Shaping an antibody against a RecA-dependent nuclease

The target is the recombination enhancement RecA-dependent nuclease, and the sequence used here may be one domain of it. The site is a patch of helices and loops that mixes greasy side chains, charged residues and exposed backbone.

Target sequence: MTKTEKELYGKIARLGCSLCRHLGYGETPCEIHHIRRFGGKRKNAEVIGLCPEHHRGNTGVHGLGRKGFEISYGIDEQTLLLQTMELLKL

The starting binder is an antibody Fv, a pair of heavy-chain and light-chain variable domains: VH: QVQLVQSGAEVKKPGSSVKVSCKASGYLTTLAQVSWVRQAPGQGLEYLGYIYLISGLANYNEKFKGRVTITADKSTSTAYMELSSLRSEDTAVYYCARWDYYFGGIPQRVVWGQGTMVTVSS VL: DVVMTQSPLSLPVTLGQPASISCRSSQSLQLPDGQAILNWFQQRPGQSPRRLIYKVSNRDSGVPDRFSGSGSGTDFTLKISRVEAEDVGVYYCMQNVAIQYTFGQGTKLEIK

The two are predicted to dock like this:
Amino acid sequence: MTKTEKELYGKIARLGCSLCRHLGYGETPCEIHHIRRFGGKRKNAEVIGLCPEHHRGNTGVHGLGRKGFEISYGIDEQTLLLQTMELLKL
Amino acid sequence: QVQLVQSGAEVKKPGSSVKVSCKASGYLTTLAQVSWVRQAPGQGLEYLGYIYLISGLANYNEKFKGRVTITADKSTSTAYMELSSLRSEDTAVYYCARWDYYFGGIPQRVVWGQGTMVTVSS
Amino acid sequence: DVVMTQSPLSLPVTLGQPASISCRSSQSLQLPDGQAILNWFQQRPGQSPRRLIYKVSNRDSGVPDRFSGSGSGTDFTLKISRVEAEDVGVYYCMQNVAIQYTFGQGTKLEIK
Repeated sequence: MTKTEKELYGKIARLGCSLCRHLGYGETPCEIHHIRRFGGKRKNAEVIGLCPEHHRGNTGVHGLGRKGFEISYGIDEQTLLLQTMELLKL
Repeated sequence: QVQLVQSGAEVKKPGSSVKVSCKASGYLTTLAQVSWVRQAPGQGLEYLGYIYLISGLANYNEKFKGRVTITADKSTSTAYMELSSLRSEDTAVYYCARWDYYFGGIPQRVVWGQGTMVTVSS
Repeated sequence: DVVMTQSPLSLPVTLGQPASISCRSSQSLQLPDGQAILNWFQQRPGQSPRRLIYKVSNRDSGVPDRFSGSGSGTDFTLKISRVEAEDVGVYYCMQNVAIQYTFGQGTKLEIK
């Protein structure tokens, strides 16, 4: 993990869970979630914060799948990513 | 601090289309969703659809999916709703609502436009 | 679609008295994580709607503390502890949990 990646992940951690923020539940401690692109590859700069439940729980992106996540919460990972990048001025 | 100003009233014939604009001013971010809601005379509120400004992700009420298109122009801070194949039942006041999911560090603000009367008559 | 049913549809109230409006959804408004999302809007005569309550019980900025929301699952309530003349209008509950947002039919609050 590079110095740049450590700095980014630190900024993400301070923002907290992006889904909780979208839902209006305030600041919630989060994990780093890497968004997969076409072909299964991921970029280290394409990350969002998700709390453990929204990340790896039955009600999170891993439990529900991408389509289930969007249907359940009315927002997708890409929109959360772009909002996160805007908040961090990246 | 955010204001939404909609385009003026329109009178339309059945079968035509209408495009209502919703221009935002004040402190604006691209973190917002713009939704469209209508209200027929003497009736309640009915949802049409929304768009997330930063991604262009749009979703529509199934009742209108074939007839409604929602777009946004970031350069003019203006969202649009176009409704095609107009019928008399589409006579209503059309509102835009801007949901700012992160405005000045405070999540979930909503501001409404003043409404646009669309009258569909022969 | 999630059907939102309000009761009563017409609510005449004496100034200074409490008012209570019920909203029932055809499906649970609990998200998969157990949190509930429901909004209340006020529309004064001749005006655009204004949000009063979000996430069941949180007052929006500038909303007087005489307004409160409560509920869970499929049953939700908006209360006004002391009705004032400026509270005249139509009140709507709204769910935005599902992609297709839906409103209740509206409750018209009037002063007797």

Residues are numbered sequentially along each chain, not by an antibody scheme. Every structure and every effect on binding below is a computed prediction, not a measurement.

The first design makes the mutation heavy-chain Y50->N in CDR-H2, where the tyrosine hydrogen-bonds to the backbone of target G74. The predicted effect is negative, so the starting design remains the running best. The variant cannot be placed on the target with confidence, which leaves its contacts unknown, but asparagine is probably too short to reach that backbone.

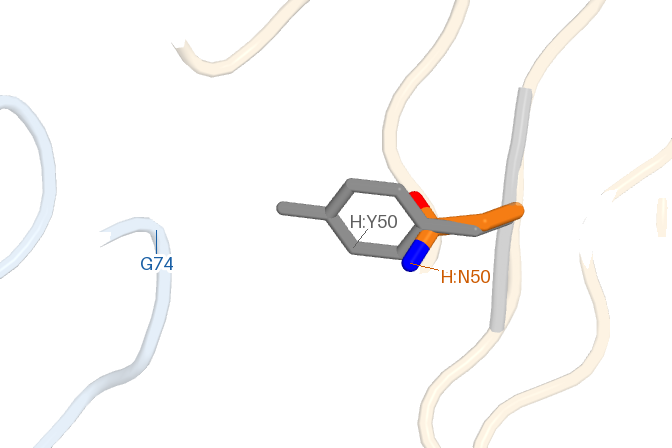
Heavy-chain Y50->N near target G74, with the variant overlaid on the earlier complex, the old side chain in gray, the new one in orange and the target in blue. Only one of the repeated predictions is pictured each time, with dashes for its possible hydrogen bonds; the text counts only contacts that most of the models share.

Light-chain A98->G trims a CDR-L3 alanine that has no consistent contact with the target. The predicted effect is strongly positive, and this design becomes the running best. The glycine only grazes target I71, S72, Y73 and G74. Elsewhere, heavy-chain N59 gains a hydrogen bond to target E70, while light-chain L31 and P32 lose touch with target Y73 and light-chain D33 loses its bond to target H54. These contacts hardly explain so large a gain; removing the methyl group may give the loop room or flexibility to settle.

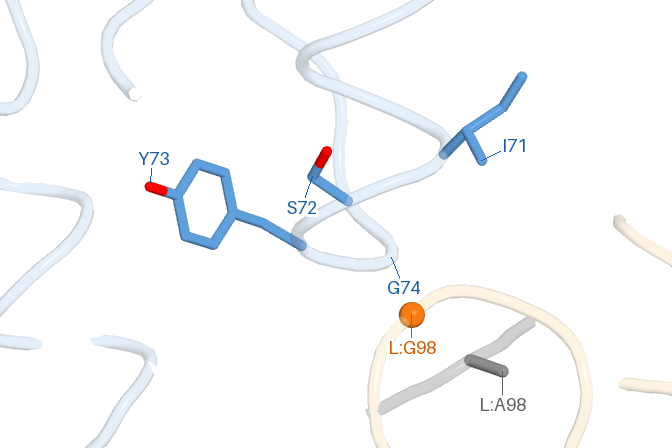
Light-chain A98->G beside target I71, S72, Y73 and G74.

In CDR-H3, heavy-chain G105->Q adds a side chain at another position with no lasting target contact. The predicted effect is neutral, and the glycine stays. The glutamine finds no regular partner either, which is probably why it matters so little.

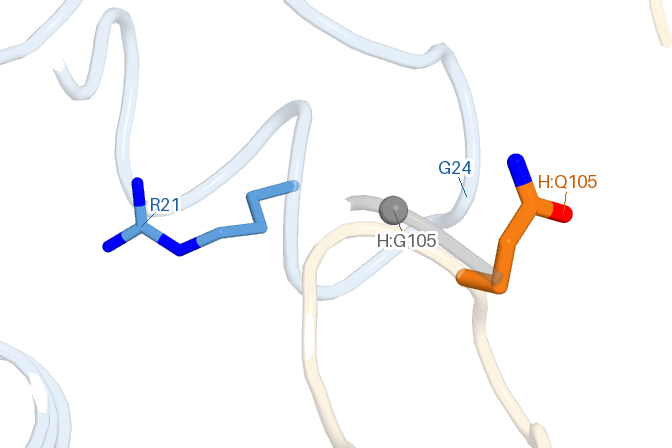
Heavy-chain G105->Q with target R21 and G24.

The next design pairs heavy-chain T30->K in CDR-H1 with light-chain P32->Q in CDR-L1. The threonine hydrogen-bonds to target E86, and the proline rests against target T59. Together the mutations have a strongly negative predicted effect, and both are dropped. No reliable bound arrangement emerges. Losing the threonine's bond or the proline's hold on loop shape could be responsible, but the two cannot be separated here.

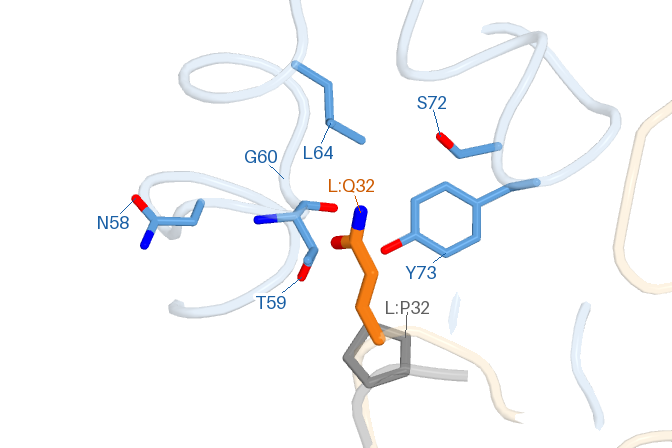
Light-chain P32->Q, with the variant overlaid on the earlier complex, among target N58, T59, G60, L64, S72 and Y73.

Heavy-chain Y101->P replaces a CDR-H3 tyrosine that lies against target H22. Its predicted effect is positive, and the proline joins the running best. It only brushes target R21, but heavy-chain Y102 now meets target G26, heavy-chain F103 reaches target L90, and light-chain L31 trades target Y25 for Y73. Heavy-chain Y52 gives up a hydrogen bond to target H22. Proline restricts the backbone, so it may help by positioning its neighbors.

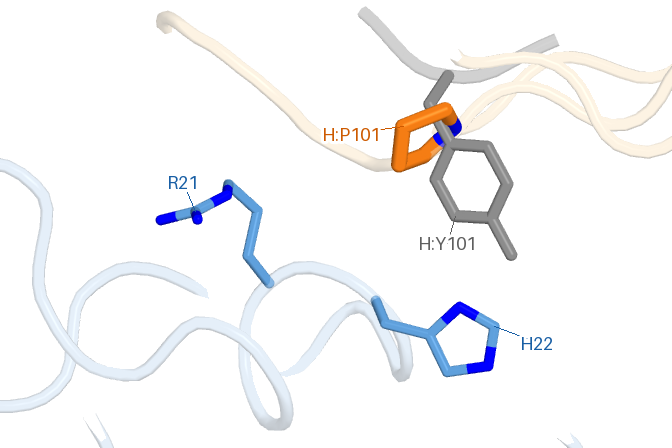
Heavy-chain Y101->P next to target R21 and H22.

Light-chain L31->V shortens a CDR-L1 leucine that touches target L23 and Y73. The prediction is essentially unchanged, so leucine is retained. Valine keeps only the Y73 contact, and heavy-chain Y52 comes away from target H22. Heavy-chain Q108 may compensate by bonding to the backbone of target H22 and leaning on target G24.

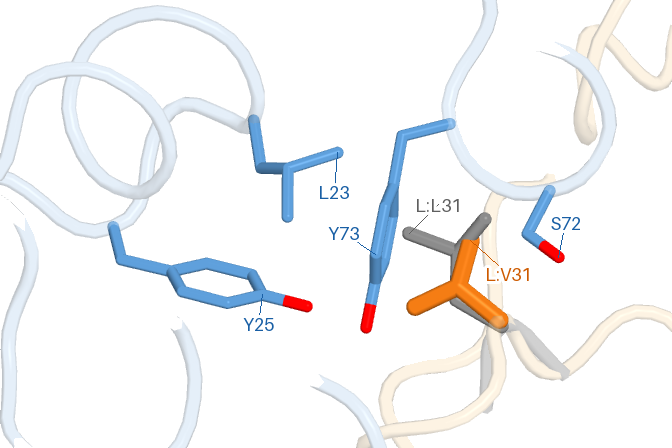
Light-chain L31->V with target L23, Y25, S72 and Y73.

Heavy-chain L57->K in CDR-H2 comes together with light-chain I37->M in CDR-L1. The leucine sits against target E70, I75 and D76, while the isoleucine has no stable contact. The pair has a positive predicted effect, and both are carried forward. The lysine forms a salt bridge with target E70, despite the nearby positive charge of target K67, and the methionine just reaches target L23. Heavy-chain Q108 picks up the target's H22 backbone and G24, and light-chain D33 meets target E53. Lysine plausibly suits this acidic spot better than leucine, though neither mutation is tested alone.

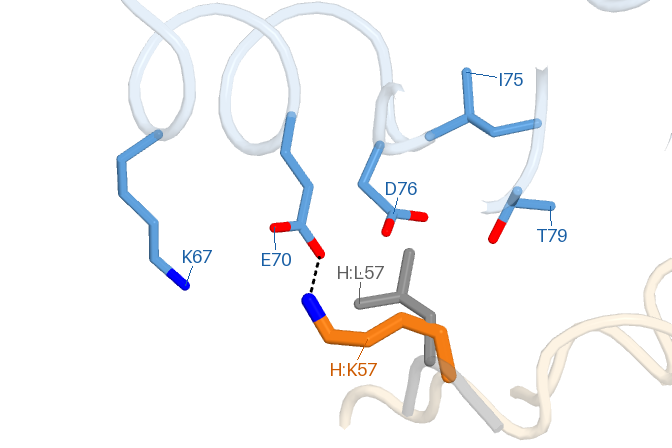
Heavy-chain L57->K among target K67, E70, I75, D76 and T79.

Another double mutation combines heavy-chain S55->D with light-chain P32->L. The CDR-H2 serine hydrogen-bonds to target T79, and the proline by now nestles among target T59, L64, S72 and Y73. The predicted effect is strongly negative, and neither is kept. Aspartate preserves the T79 bond and touches target L82, but brings its negative charge close to target D76, which now pairs with heavy-chain K57. Leucine holds only target T59, and light-chain D33 loses its backbone bond to target Y73. Charge repulsion, a disturbed CDR-L1 or both could account for the drop.

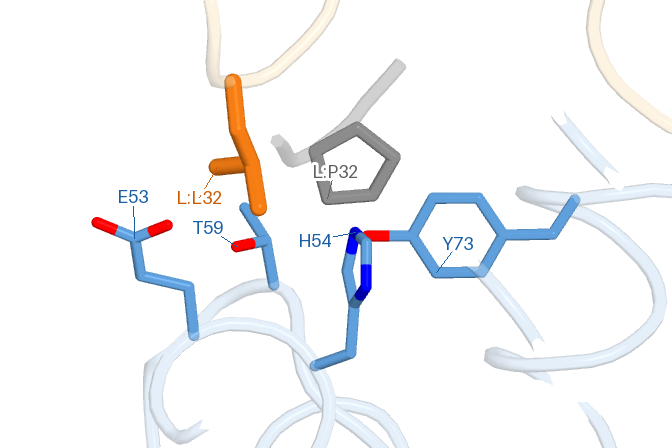
Light-chain P32->L, with the earlier binder overlaid on the new complex, near target E53, H54, T59 and Y73.

Light-chain I99->S swaps a CDR-L3 isoleucine lying on target E70 and I71 for a small polar residue. This comes out neutral in the prediction, and the running best stands. Serine makes no dependable contact, and heavy-chain N59 loses its bond to target E70. New interactions, including a salt bridge from heavy-chain K57 to target D76, may balance the losses.

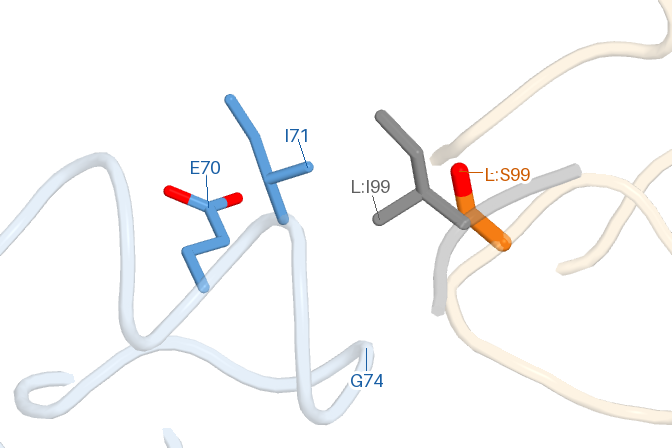
Light-chain I99->S with target E70, I71 and G74.

Heavy-chain Y102->N alters a CDR-H3 residue that touches target R21, G24 and G26 and forms a backbone-to-backbone hydrogen bond with R21. The predicted effect is negligible, and tyrosine stays. Asparagine retains the backbone bond and the G24 contact, while heavy-chain P101 and F103 close in on target R21. The backbone seems to matter more here than the ring.

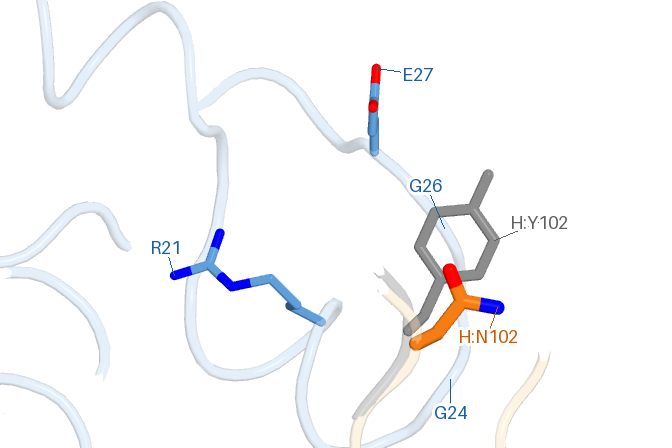
Heavy-chain Y102->N beside target R21, G24, G26 and E27.

Heavy-chain P101->Y restores the original tyrosine where proline lightly touches target R21 and H22. Here the predicted effect is negative, so proline remains. The tyrosine settles against H22 again, but heavy-chain Y102 loses its backbone bond to target R21 and its contact with target G24, and heavy-chain F103 leaves target L90. This supports the idea that proline organizes the loop around it.

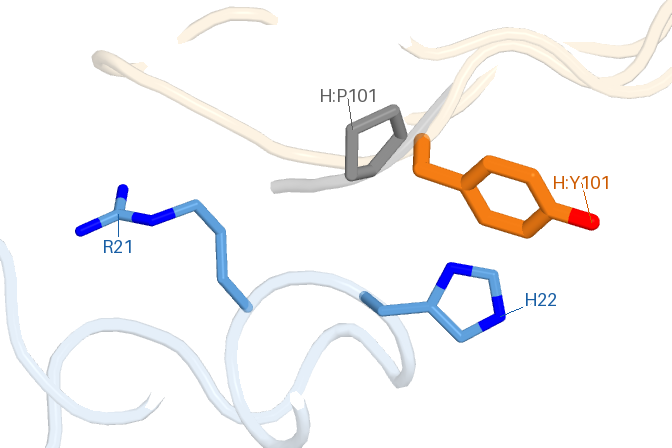
Heavy-chain P101->Y next to target R21 and H22.

In CDR-H2, heavy-chain I54->L moves the branch point of a side chain resting on target L82, Q83 and E86. No appreciable effect is predicted, and isoleucine is kept. Leucine loses E86 but still covers L82 and Q83, which suggests that this helix face accepts either hydrophobic shape.

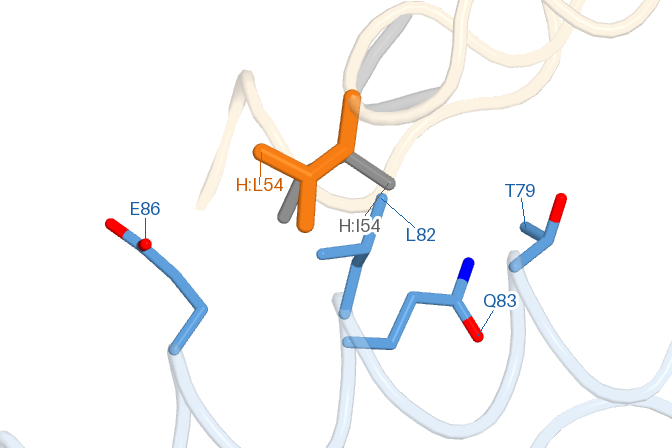
Heavy-chain I54->L with target T79, L82, Q83 and E86.

Light-chain I99->R puts a positive charge in place of the isoleucine on target E70 and I71. The predicted effect is neutral, leaving the running best as it is. Arginine keeps the I71 contact and forms a salt bridge with E70, but it also approaches target K67, and heavy-chain N59 loses its own bond to E70. With serine and arginine both matching isoleucine, this position looks tolerant.

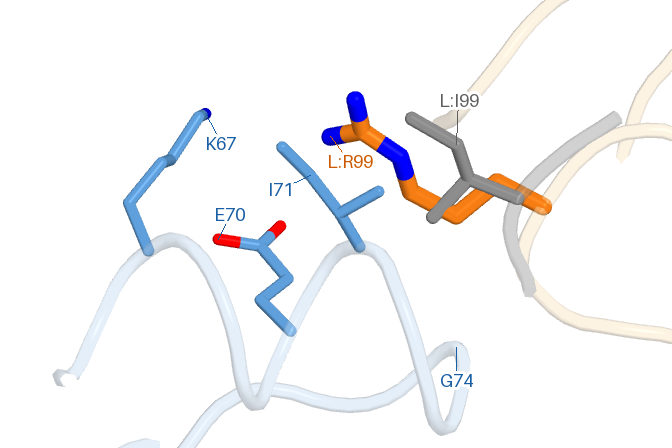
Light-chain I99->R among target K67, E70, I71 and G74.

Heavy-chain F103->Y and heavy-chain Q108->W change CDR-H3 together. The phenylalanine lies against target L87 and L90, while the glutamine bonds to the backbone of target H22 and touches target G24. Their combined predicted effect is negative, and both are set aside. Tryptophan keeps the backbone bond and presses on H22, but the tyrosine has no persistent contact, and heavy-chain Y102 loses its backbone bond to target R21. A hydroxyl may fit poorly among leucines, or the bulky tryptophan may shift the loop.

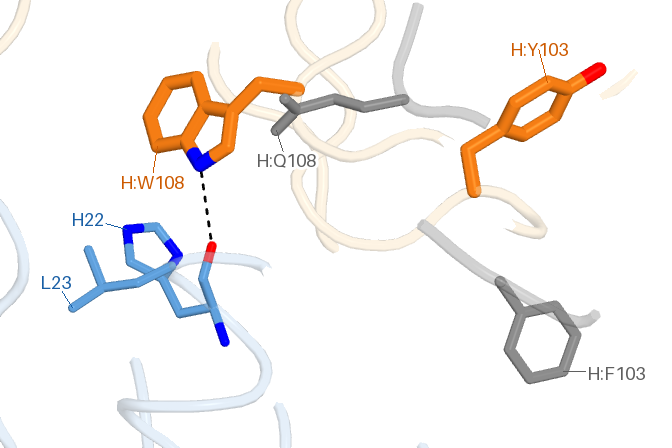
Heavy-chain Q108->W and F103->Y, with the earlier binder overlaid on the new complex, near target H22 and L23.

Light-chain L31->P replaces the leucine that spans target L23 and Y73. The mutation has a negative predicted effect and is not adopted. Proline touches only Y73, and light-chain D33 loses its hydrogen bond to target Y25 while gaining one to Y73. Valine also gives up target L23, at no net cost, so proline's constraint on the backbone is the likelier cause.

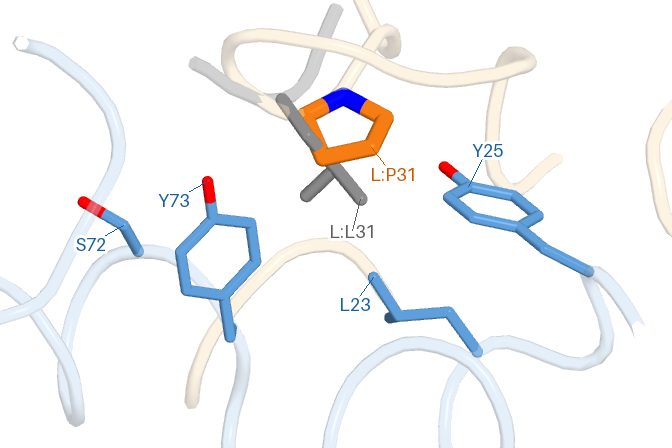
Light-chain L31->P with target L23, Y25, S72 and Y73.

The best design overall carries heavy-chain L57->K and Y101->P with light-chain I37->M and A98->G. Their predicted effect relative to the start is strongly positive, and the interface is modelled with confidence.

Its sequence is: VH: QVQLVQSGAEVKKPGSSVKVSCKASGYLTTLAQVSWVRQAPGQGLEYLGYIYLISGKANYNEKFKGRVTITADKSTSTAYMELSSLRSEDTAVYYCARWDPYFGGIPQRVVWGQGTMVTVSS VL: DVVMTQSPLSLPVTLGQPASISCRSSQSLQLPDGQAMLNWFQQRPGQSPRRLIYKVSNRDSGVPDRFSGSGSGTDFTLKISRVEAEDVGVYYCMQNVGIQYTFGQGTKLEIK

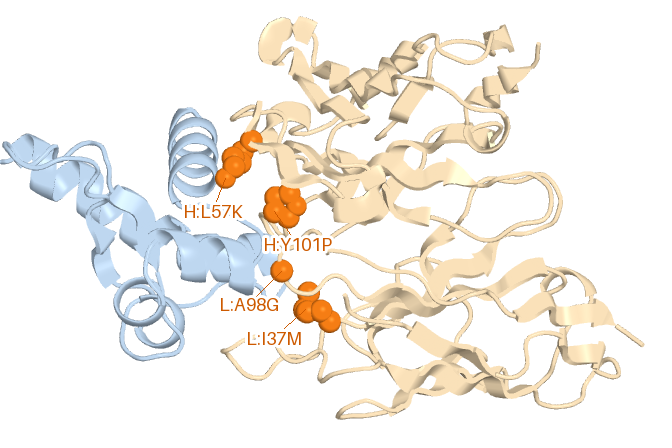
The whole final complex, with the target in pale blue, the binder in pale orange and the side chains that differ from the start as orange spheres.

Against this target, the predictions favor hydrophobic side chains along the target's L82 to L90 stretch, supplied by heavy-chain L31, I54 and F103, with light-chain L31 and P32 around target Y73. They also favor hydrogen bonds to exposed backbone: heavy-chain Y50 and Y52 reach target G74, heavy-chain Y102 and Q108 reach target R21 and H22, and light-chain K55 reaches target L23 and G24. Polar partners complete the site, with heavy-chain S55 at target T79, heavy-chain K57 and N59 at target E70, and light-chain D33 at target Y25 and H54.

The clearest single gains come from glycine at light-chain 98 and proline at heavy-chain 101, which scarcely touch the target and probably act through loop shape. Heavy-chain 54, 102 and 105 and light-chain 99 tolerate the substitutions tried. The predictions disfavor shortening heavy-chain Y50 to asparagine and putting proline at light-chain 31. On the less certain evidence of paired mutations, they also argue against replacing light-chain P32 or heavy-chain T30, placing an acid near target D76, and enlarging heavy-chain F103 and Q108 together.